User: What chemical problem does this site on the molybdopterin synthase sulfur carrier subunit from Macrococcus canis pose for an 87-residue minibinder?

Target sequence: MENNGLVVKEDTIQIIRGDMMKVLYFAHIKAKLDRTEDQFTFAEPITVQQFRNHLYETYPIIQSEKFQIAVNEEFVRDEDIINNQDTVALIPPVSGG

Starting binder: SPPARRIRELIAVLRELTPRLKPAAEILEALIAEKKANKGDGKIVAEIAAAEDSVDMAIIRLYQEKGPLREELRRVERRLEREERAQ

Advisor: The binder has to cover a greasy surface while accommodating the charges beside it. The target offers nonpolar F26, A27, A70, F75, I91, P92 and V94, mostly in loops, along with positive K30 and negative E73 and E74. The starting design meets them mainly with its second helix, helped by the first. Every structure here is modelled, and each verdict on binding is a prediction from a computed interface score, not a measurement.

User: Take I to V at position 32 of the binder, where the isoleucine in helix 1 rests against target T36. What happens?

Advisor: This design is predicted to bind far better and becomes the incumbent. V32 still meets T36, but contacts shift elsewhere. Binder D56 gains target F26, binder Y63 trades target A89 for F75, and binder K66 swaps its salt bridge with target E73 for a hydrogen bond to that residue's backbone. Binder R70 also stops nestling against target E74. The smaller side chain may let the helices settle differently.

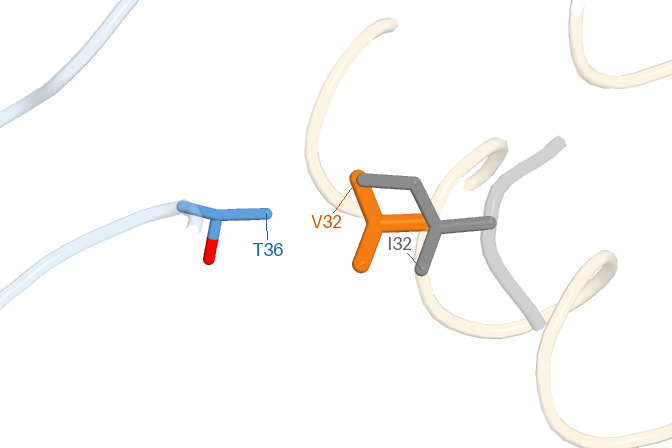
I to V at position 32 beside target T36, with the old side chain gray, the new one orange and target residues blue. The close-ups each come from a single predicted structure, whose polar contacts are dashed; some don't hold up in repeat predictions, and the text doesn't count them.

User: What about Y to N at position 63, K to M at 66 and E to Y at 71? Y63 lies against target A70, E73, F75 and I91, K66 bonds to E73's backbone and pairs with E74, and E71 has no lasting partner.

Advisor: The trio is far inferior by the score, and no reliable binding mode emerges. Losing both a ring and a charge could explain that, but their effects cannot be separated.

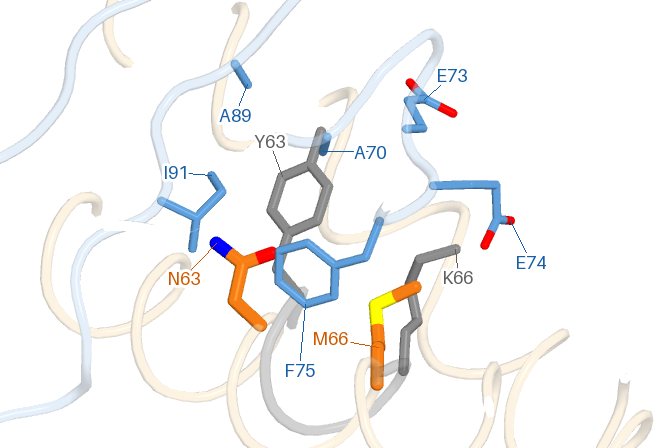
Y to N at 63 and K to M at 66, overlaid on the earlier pose near target A70, E73, E74, F75 and I91.

User: And M to Q at position 57, Y to P at 63 and R to L at 70? Besides Y63's contacts, M57 grazes target V94 and R70 forms a salt bridge with E74.

Advisor: Predicted binding is far worse, with the binder's placement uncertain. Proline is a plausible culprit, since it removes the ring and disrupts helical hydrogen bonding, though it is not tested alone.

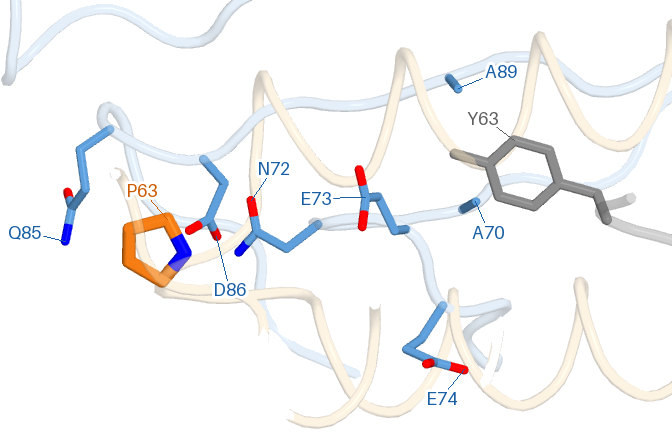
Y to P at 63, overlaid on the earlier pose near target A70, E73, E74 and A89.

User: In helix 1, L28 leans on target F26. How does L to N at position 28 fare?

Advisor: It is predicted to impair binding, so leucine stays. N28 only brushes target F26 and K30. A small polar amide probably covers an aromatic ring less well than leucine does.

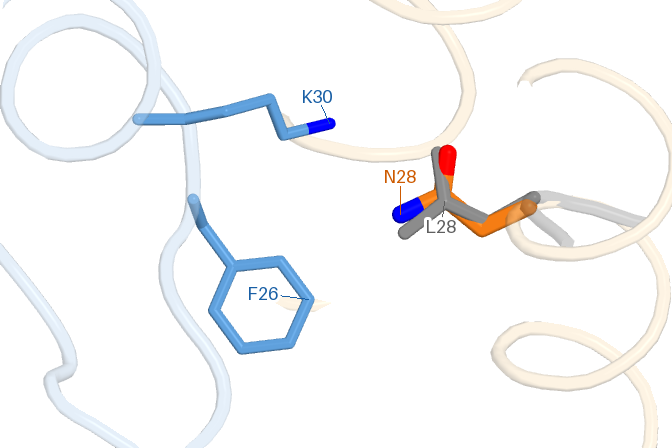
L to N at 28, with target F26 and K30.

User: Consider E to V at position 52, Y to V at 63 and K to N at 66. E52 pairs with target K30, Y63 covers the patch around F75, and K66 holds E73 and E74.

Advisor: This design is predicted to bind far worse and finds no dependable pose. It gives up the ring and salt bridges on both sides of the site, and any of these losses could matter.

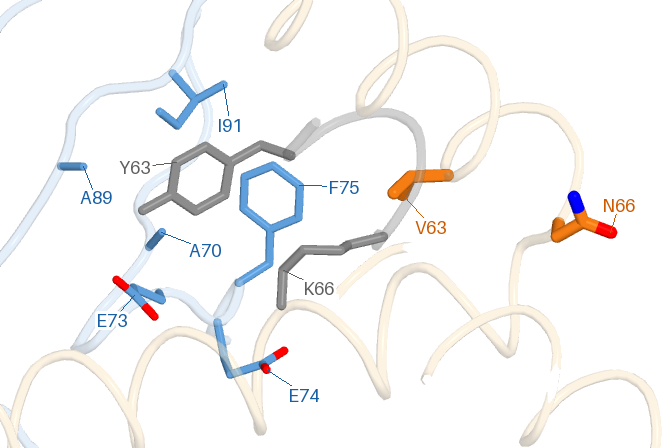
Y to V at 63 and K to N at 66, overlaid on the earlier pose near target E73, E74, F75 and I91.

User: Suppose we combine E to S at position 52, R to I at 61 and Y to A at 63. E52 and Y63 have those same partners, while R61 skims target V94.

Advisor: By the score, the result is far inferior, and the complex is too uncertain to read. Serine cannot form the salt bridge and alanine likely leaves the patch uncovered, but neither is isolated.

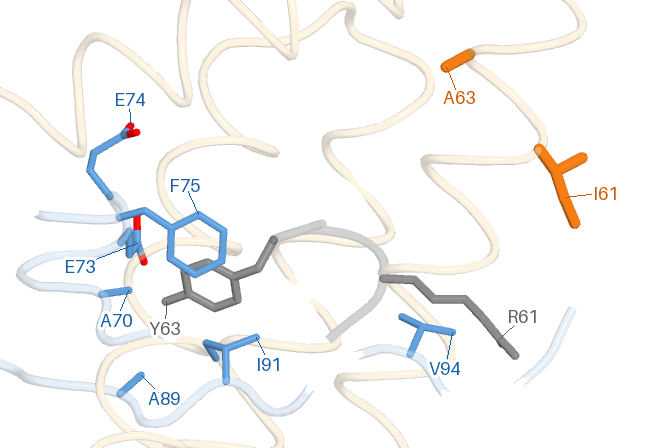
Y to A at 63 and R to I at 61, overlaid on the earlier pose near target A70, F75, I91 and V94.

User: What of D to M at position 56, M to Y at 57 and Y to F at 63? D56 touches target F26, hydrogen-bonds to A27's backbone and pairs with K30. M57 is just within reach of V94, and Y63 sits by F75.

Advisor: Together they are predicted to impair binding greatly, leaving no trustworthy pose. Methionine cannot reproduce aspartate's polar bonds, although the other mutations may contribute.

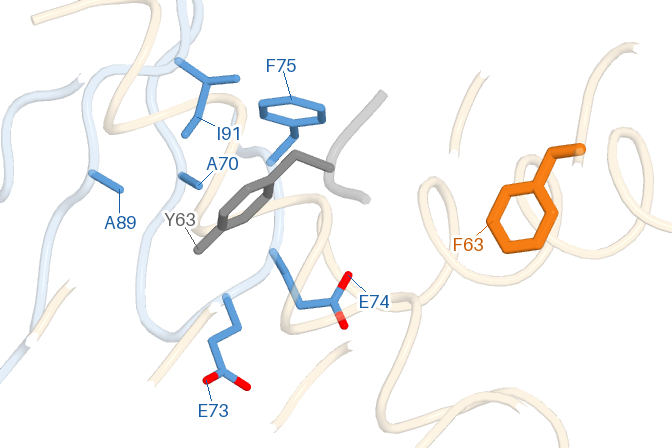
Y to F at 63, overlaid on the earlier pose near target A70, E73, F75 and I91.

User: Binder I60 sits against target F26 and P92. What does I to F at position 60 do?

Advisor: The design is predicted to bind far worse, and its docking is unresolved. Both side chains are hydrophobic, so the likely problem is shape: a broad, rigid ring may not fit where isoleucine does.

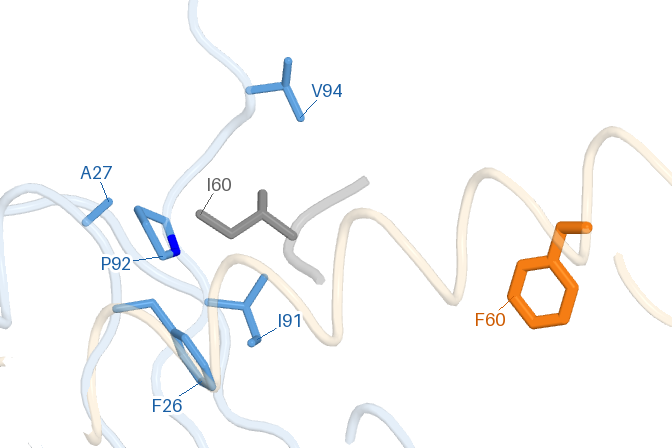
I to F at 60, overlaid on the earlier pose near target F26, I91 and P92.

User: How about Y to K at position 63 alone, replacing the ring that meets target A70, E73, F75 and I91?

Advisor: That is far inferior by the score, with no convincing arrangement of the two proteins. Lysine could in principle pair with E73, but a flexible, charged chain seems a poor substitute on this largely nonpolar patch.

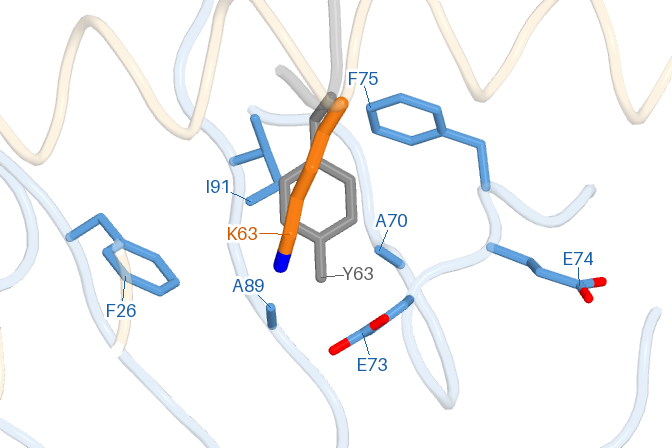
Y to K at 63, with target A70, E73, F75 and I91.

User: Binder Q64 hydrogen-bonds to target Q68 and touches V94. What follows from Q to H at position 64?

Advisor: The mutation is predicted to improve binding, and it joins V32 in the incumbent. H64 gives up Q68, keeps V94, adds I91 and hydrogen-bonds to the backbone of P92. Imidazole probably suits this spot because it offers both a flat face for nonpolar neighbours and a hydrogen-bond donor.

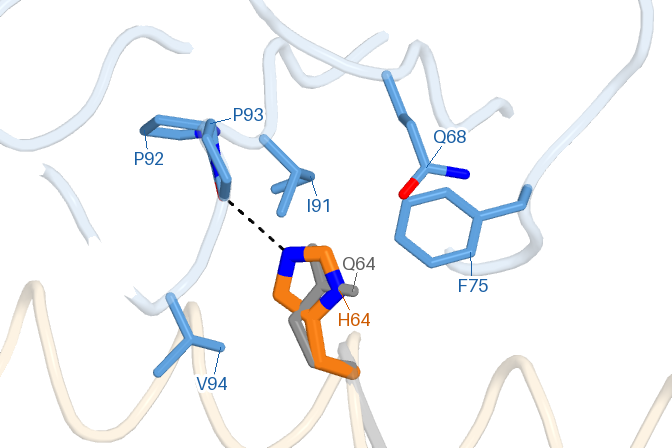
Q to H at 64, with target Q68, I91, P92 and V94.

User: What about K to R at position 35, a helix 1 residue with no persistent target contact?

Advisor: Predicted binding is worse, so lysine remains. R35 finds no partner either, while binder D56 loses its contact with target F26. The effect may be indirect, and the contacts do not reveal its cause.

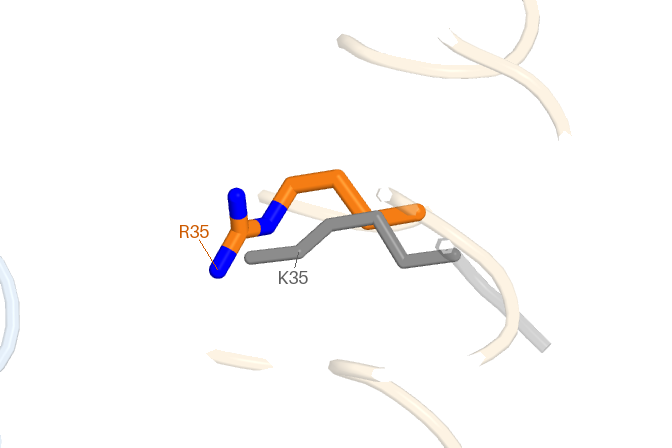
K to R at 35, with no target residue close enough to draw.

User: Take A to R at position 49, Y to V at 63 and R to A at 70. A49 has no regular partner, Y63 spans target A70, E73, F75 and I91, and R70 pairs with E74.

Advisor: This design is far inferior by the score. V63 keeps F75 and I91 but loses A70 and E73, and neither of the other new side chains engages the target. Reduced coverage and the missing salt bridge may share the blame.

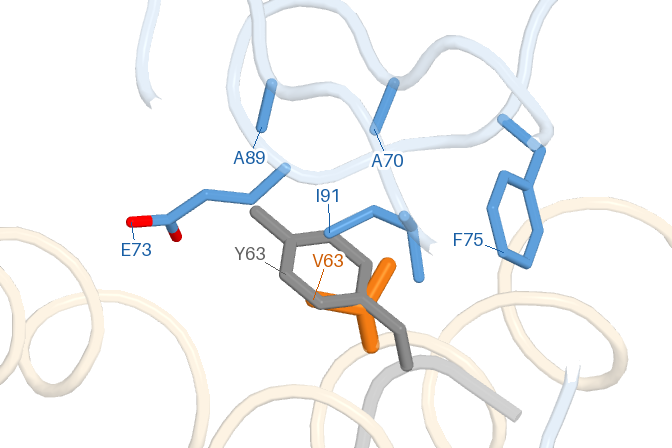
Y to V at 63, with target A70, E73, F75 and I91.

User: And Y to F at position 63 by itself, in that same patch?

Advisor: It is predicted to bind far worse. F63 touches the same target residues, A70, E73, F75 and I91, so the contacts do not explain the drop. The hydroxyl is the only chemical difference, which suggests it matters, though no specific hydrogen bond is identified.

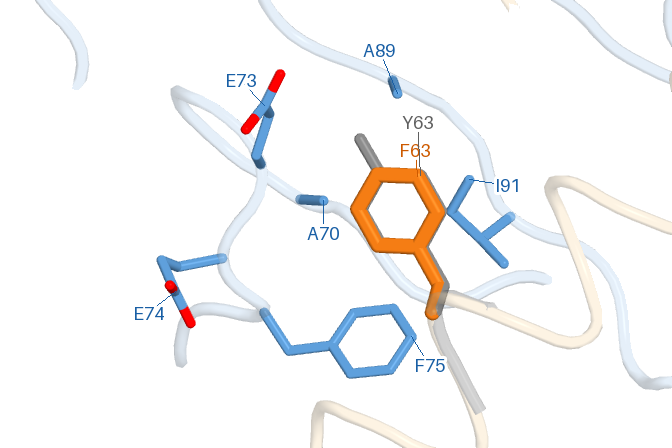
Y to F at 63, with target A70, E73, F75 and I91.

User: Consider V to S at position 32, I to D at 60 and Y to P at 63. V32 meets target T36, I60 meets F26 and P92, and Y63 covers the F75 patch.

Advisor: The combination is predicted to impair binding severely, and no credible pose results. A charge among nonpolar residues and a proline within a helix are both likely liabilities. Serine's own effect is unknown.

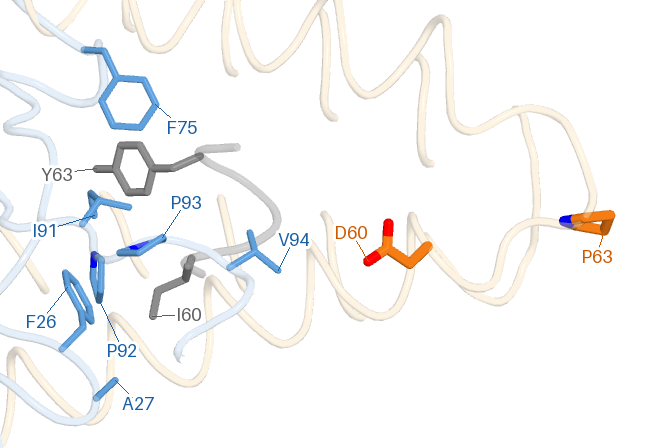
Y to P at 63 and I to D at 60, overlaid on the earlier pose near target F26, F75, I91 and P92.

User: Binder K66 bonds to the backbone of target E73 and pairs with E74. What happens with K to D at position 66?

Advisor: By the score, it is far inferior to the incumbent. D66 makes no lasting contact, and binder R70 moves its salt bridge from target E74 to E73. Aspartate cannot donate lysine's hydrogen bond and is probably repelled by the glutamates.

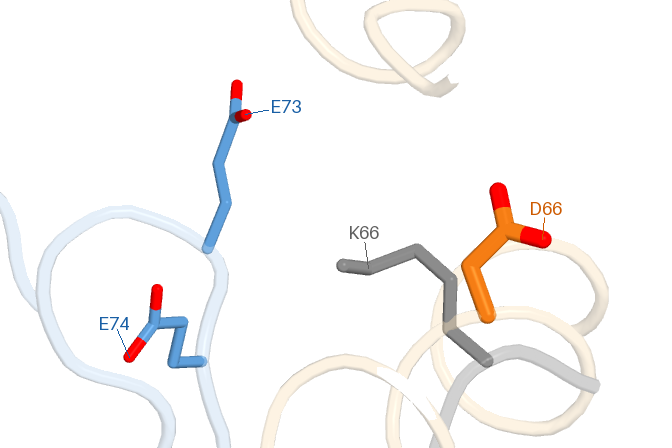
K to D at 66, with target E73 and E74.

User: What about D to T at position 56, where aspartate engages target F26, the A27 backbone and K30?

Advisor: The design is predicted to bind far worse, and the binder's position becomes uncertain. Threonine is similar in size but uncharged, so the carboxylate probably matters, being able to serve both K30 and the backbone.

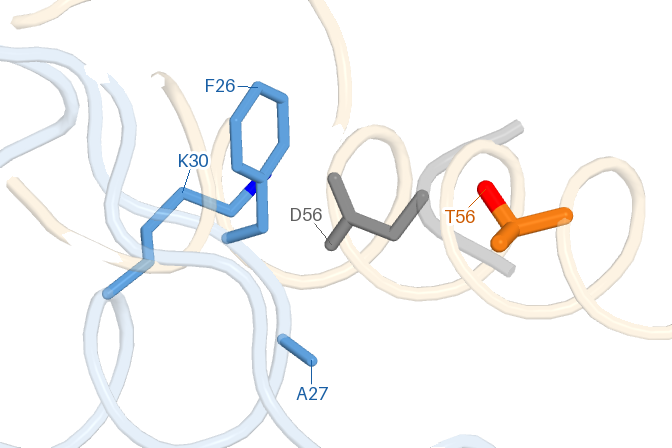
D to T at 56, overlaid on the earlier pose near target F26, A27 and K30.

User: Suppose L to A at position 28, I to M at 59 and R to P at 70. L28 and I59 both contact target F26, and R70 pairs with E74.

Advisor: These are predicted to impair binding greatly, with no well-defined complex. They alter the cover over F26 and replace a salt bridge with a helix-breaking residue, so no single cause stands out.

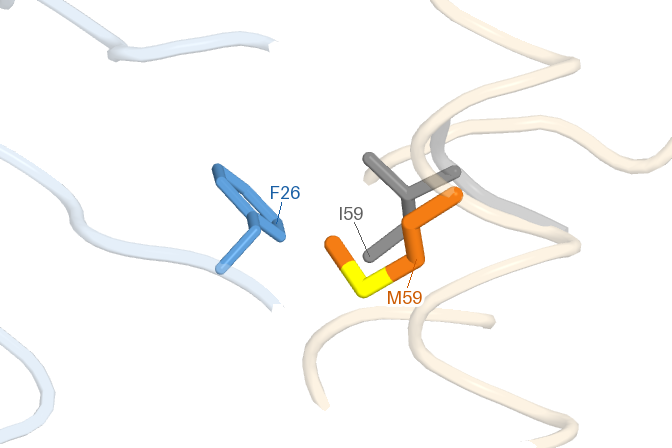
I to M at 59, with target F26.

User: How about I to T at position 11, E to K at 34 and D to H at 53? None of the old residues consistently touches the target.

Advisor: This design is superior by the score and becomes the incumbent, carrying all three mutations forward. H53 now rests against target A27, while T11 and K34 remain without partners. The added contact is a plausible reason, but changes in charge or in the binder's own packing could also contribute.

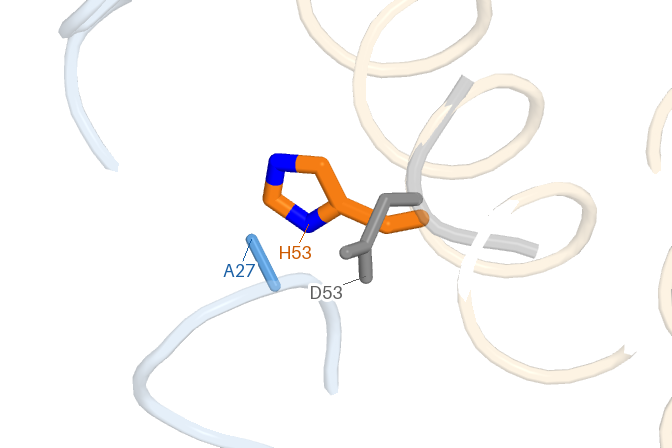
D to H at 53, with target A27.

User: Binder I60 now contacts target F26, I91 and P92. What does I to M at position 60 do?

Advisor: It is predicted to bind far worse. M60 keeps I91 and P92 but trades F26 for A27, and binder D56 also loses F26. With phenylalanine faring poorly too, this position seems to need isoleucine's compact, branched shape.

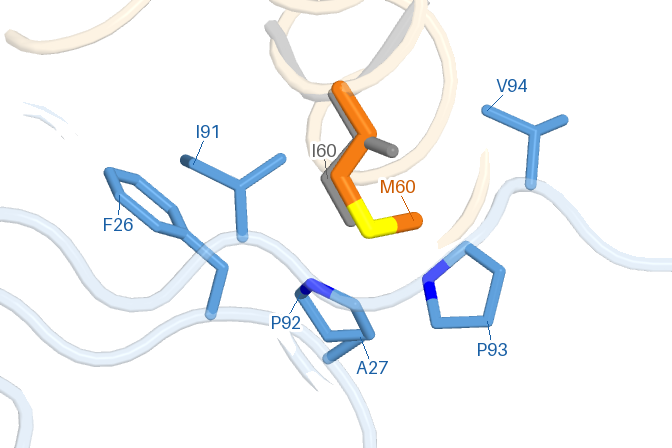
I to M at 60, with target F26, A27, I91 and P92.

User: Which design is best overall?

Advisor: The incumbent with T11, V32, K34, H53 and H64. It has a confidently modelled interface and is predicted to bind far better than the start.

Final binder: SPPARRIRELTAVLRELTPRLKPAAEILEALVAKKKANKGDGKIVAEIAAAEHSVDMAIIRLYHEKGPLREELRRVERRLEREERAQ

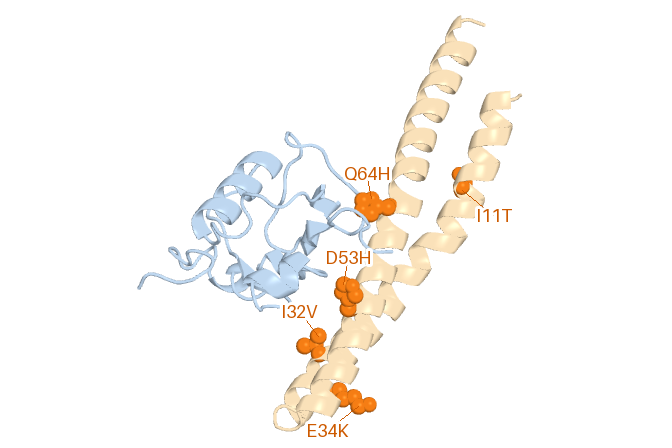
The whole final complex, with the target pale blue, the binder pale orange and side chains that differ from the start as orange spheres.

User: So what does this target want from a binder?

Advisor: The predictions favor a closely fitted nonpolar centre. Binder L28, I59 and I60 cover target F26, with I60 also reaching I91 and P92. Binder position 63 wants tyrosine against target A70, E73, F75 and I91, and even phenylalanine falls far short. Valine is preferred to isoleucine at 32, beside target T36, and histidine to glutamine at 64, beside target I91, P92 and V94. Binder H53 against target A27 is compatible, though its own benefit is unproven.

Around that centre, the predictions favor complementary charges: binder D56 and E52 facing target K30, and binder K66 and R70 facing the E73–E74 loop. D56 and K66 have the firmest support, since each is tested alone and each also bonds to the target's backbone.

They argue against a small polar residue at 28, losing the carboxylate at 56, a ring or a longer flexible chain at 60, any tested replacement for Y63, and an acid at 66. Proline in helix 2 is also suspect, although it appears only alongside other mutations.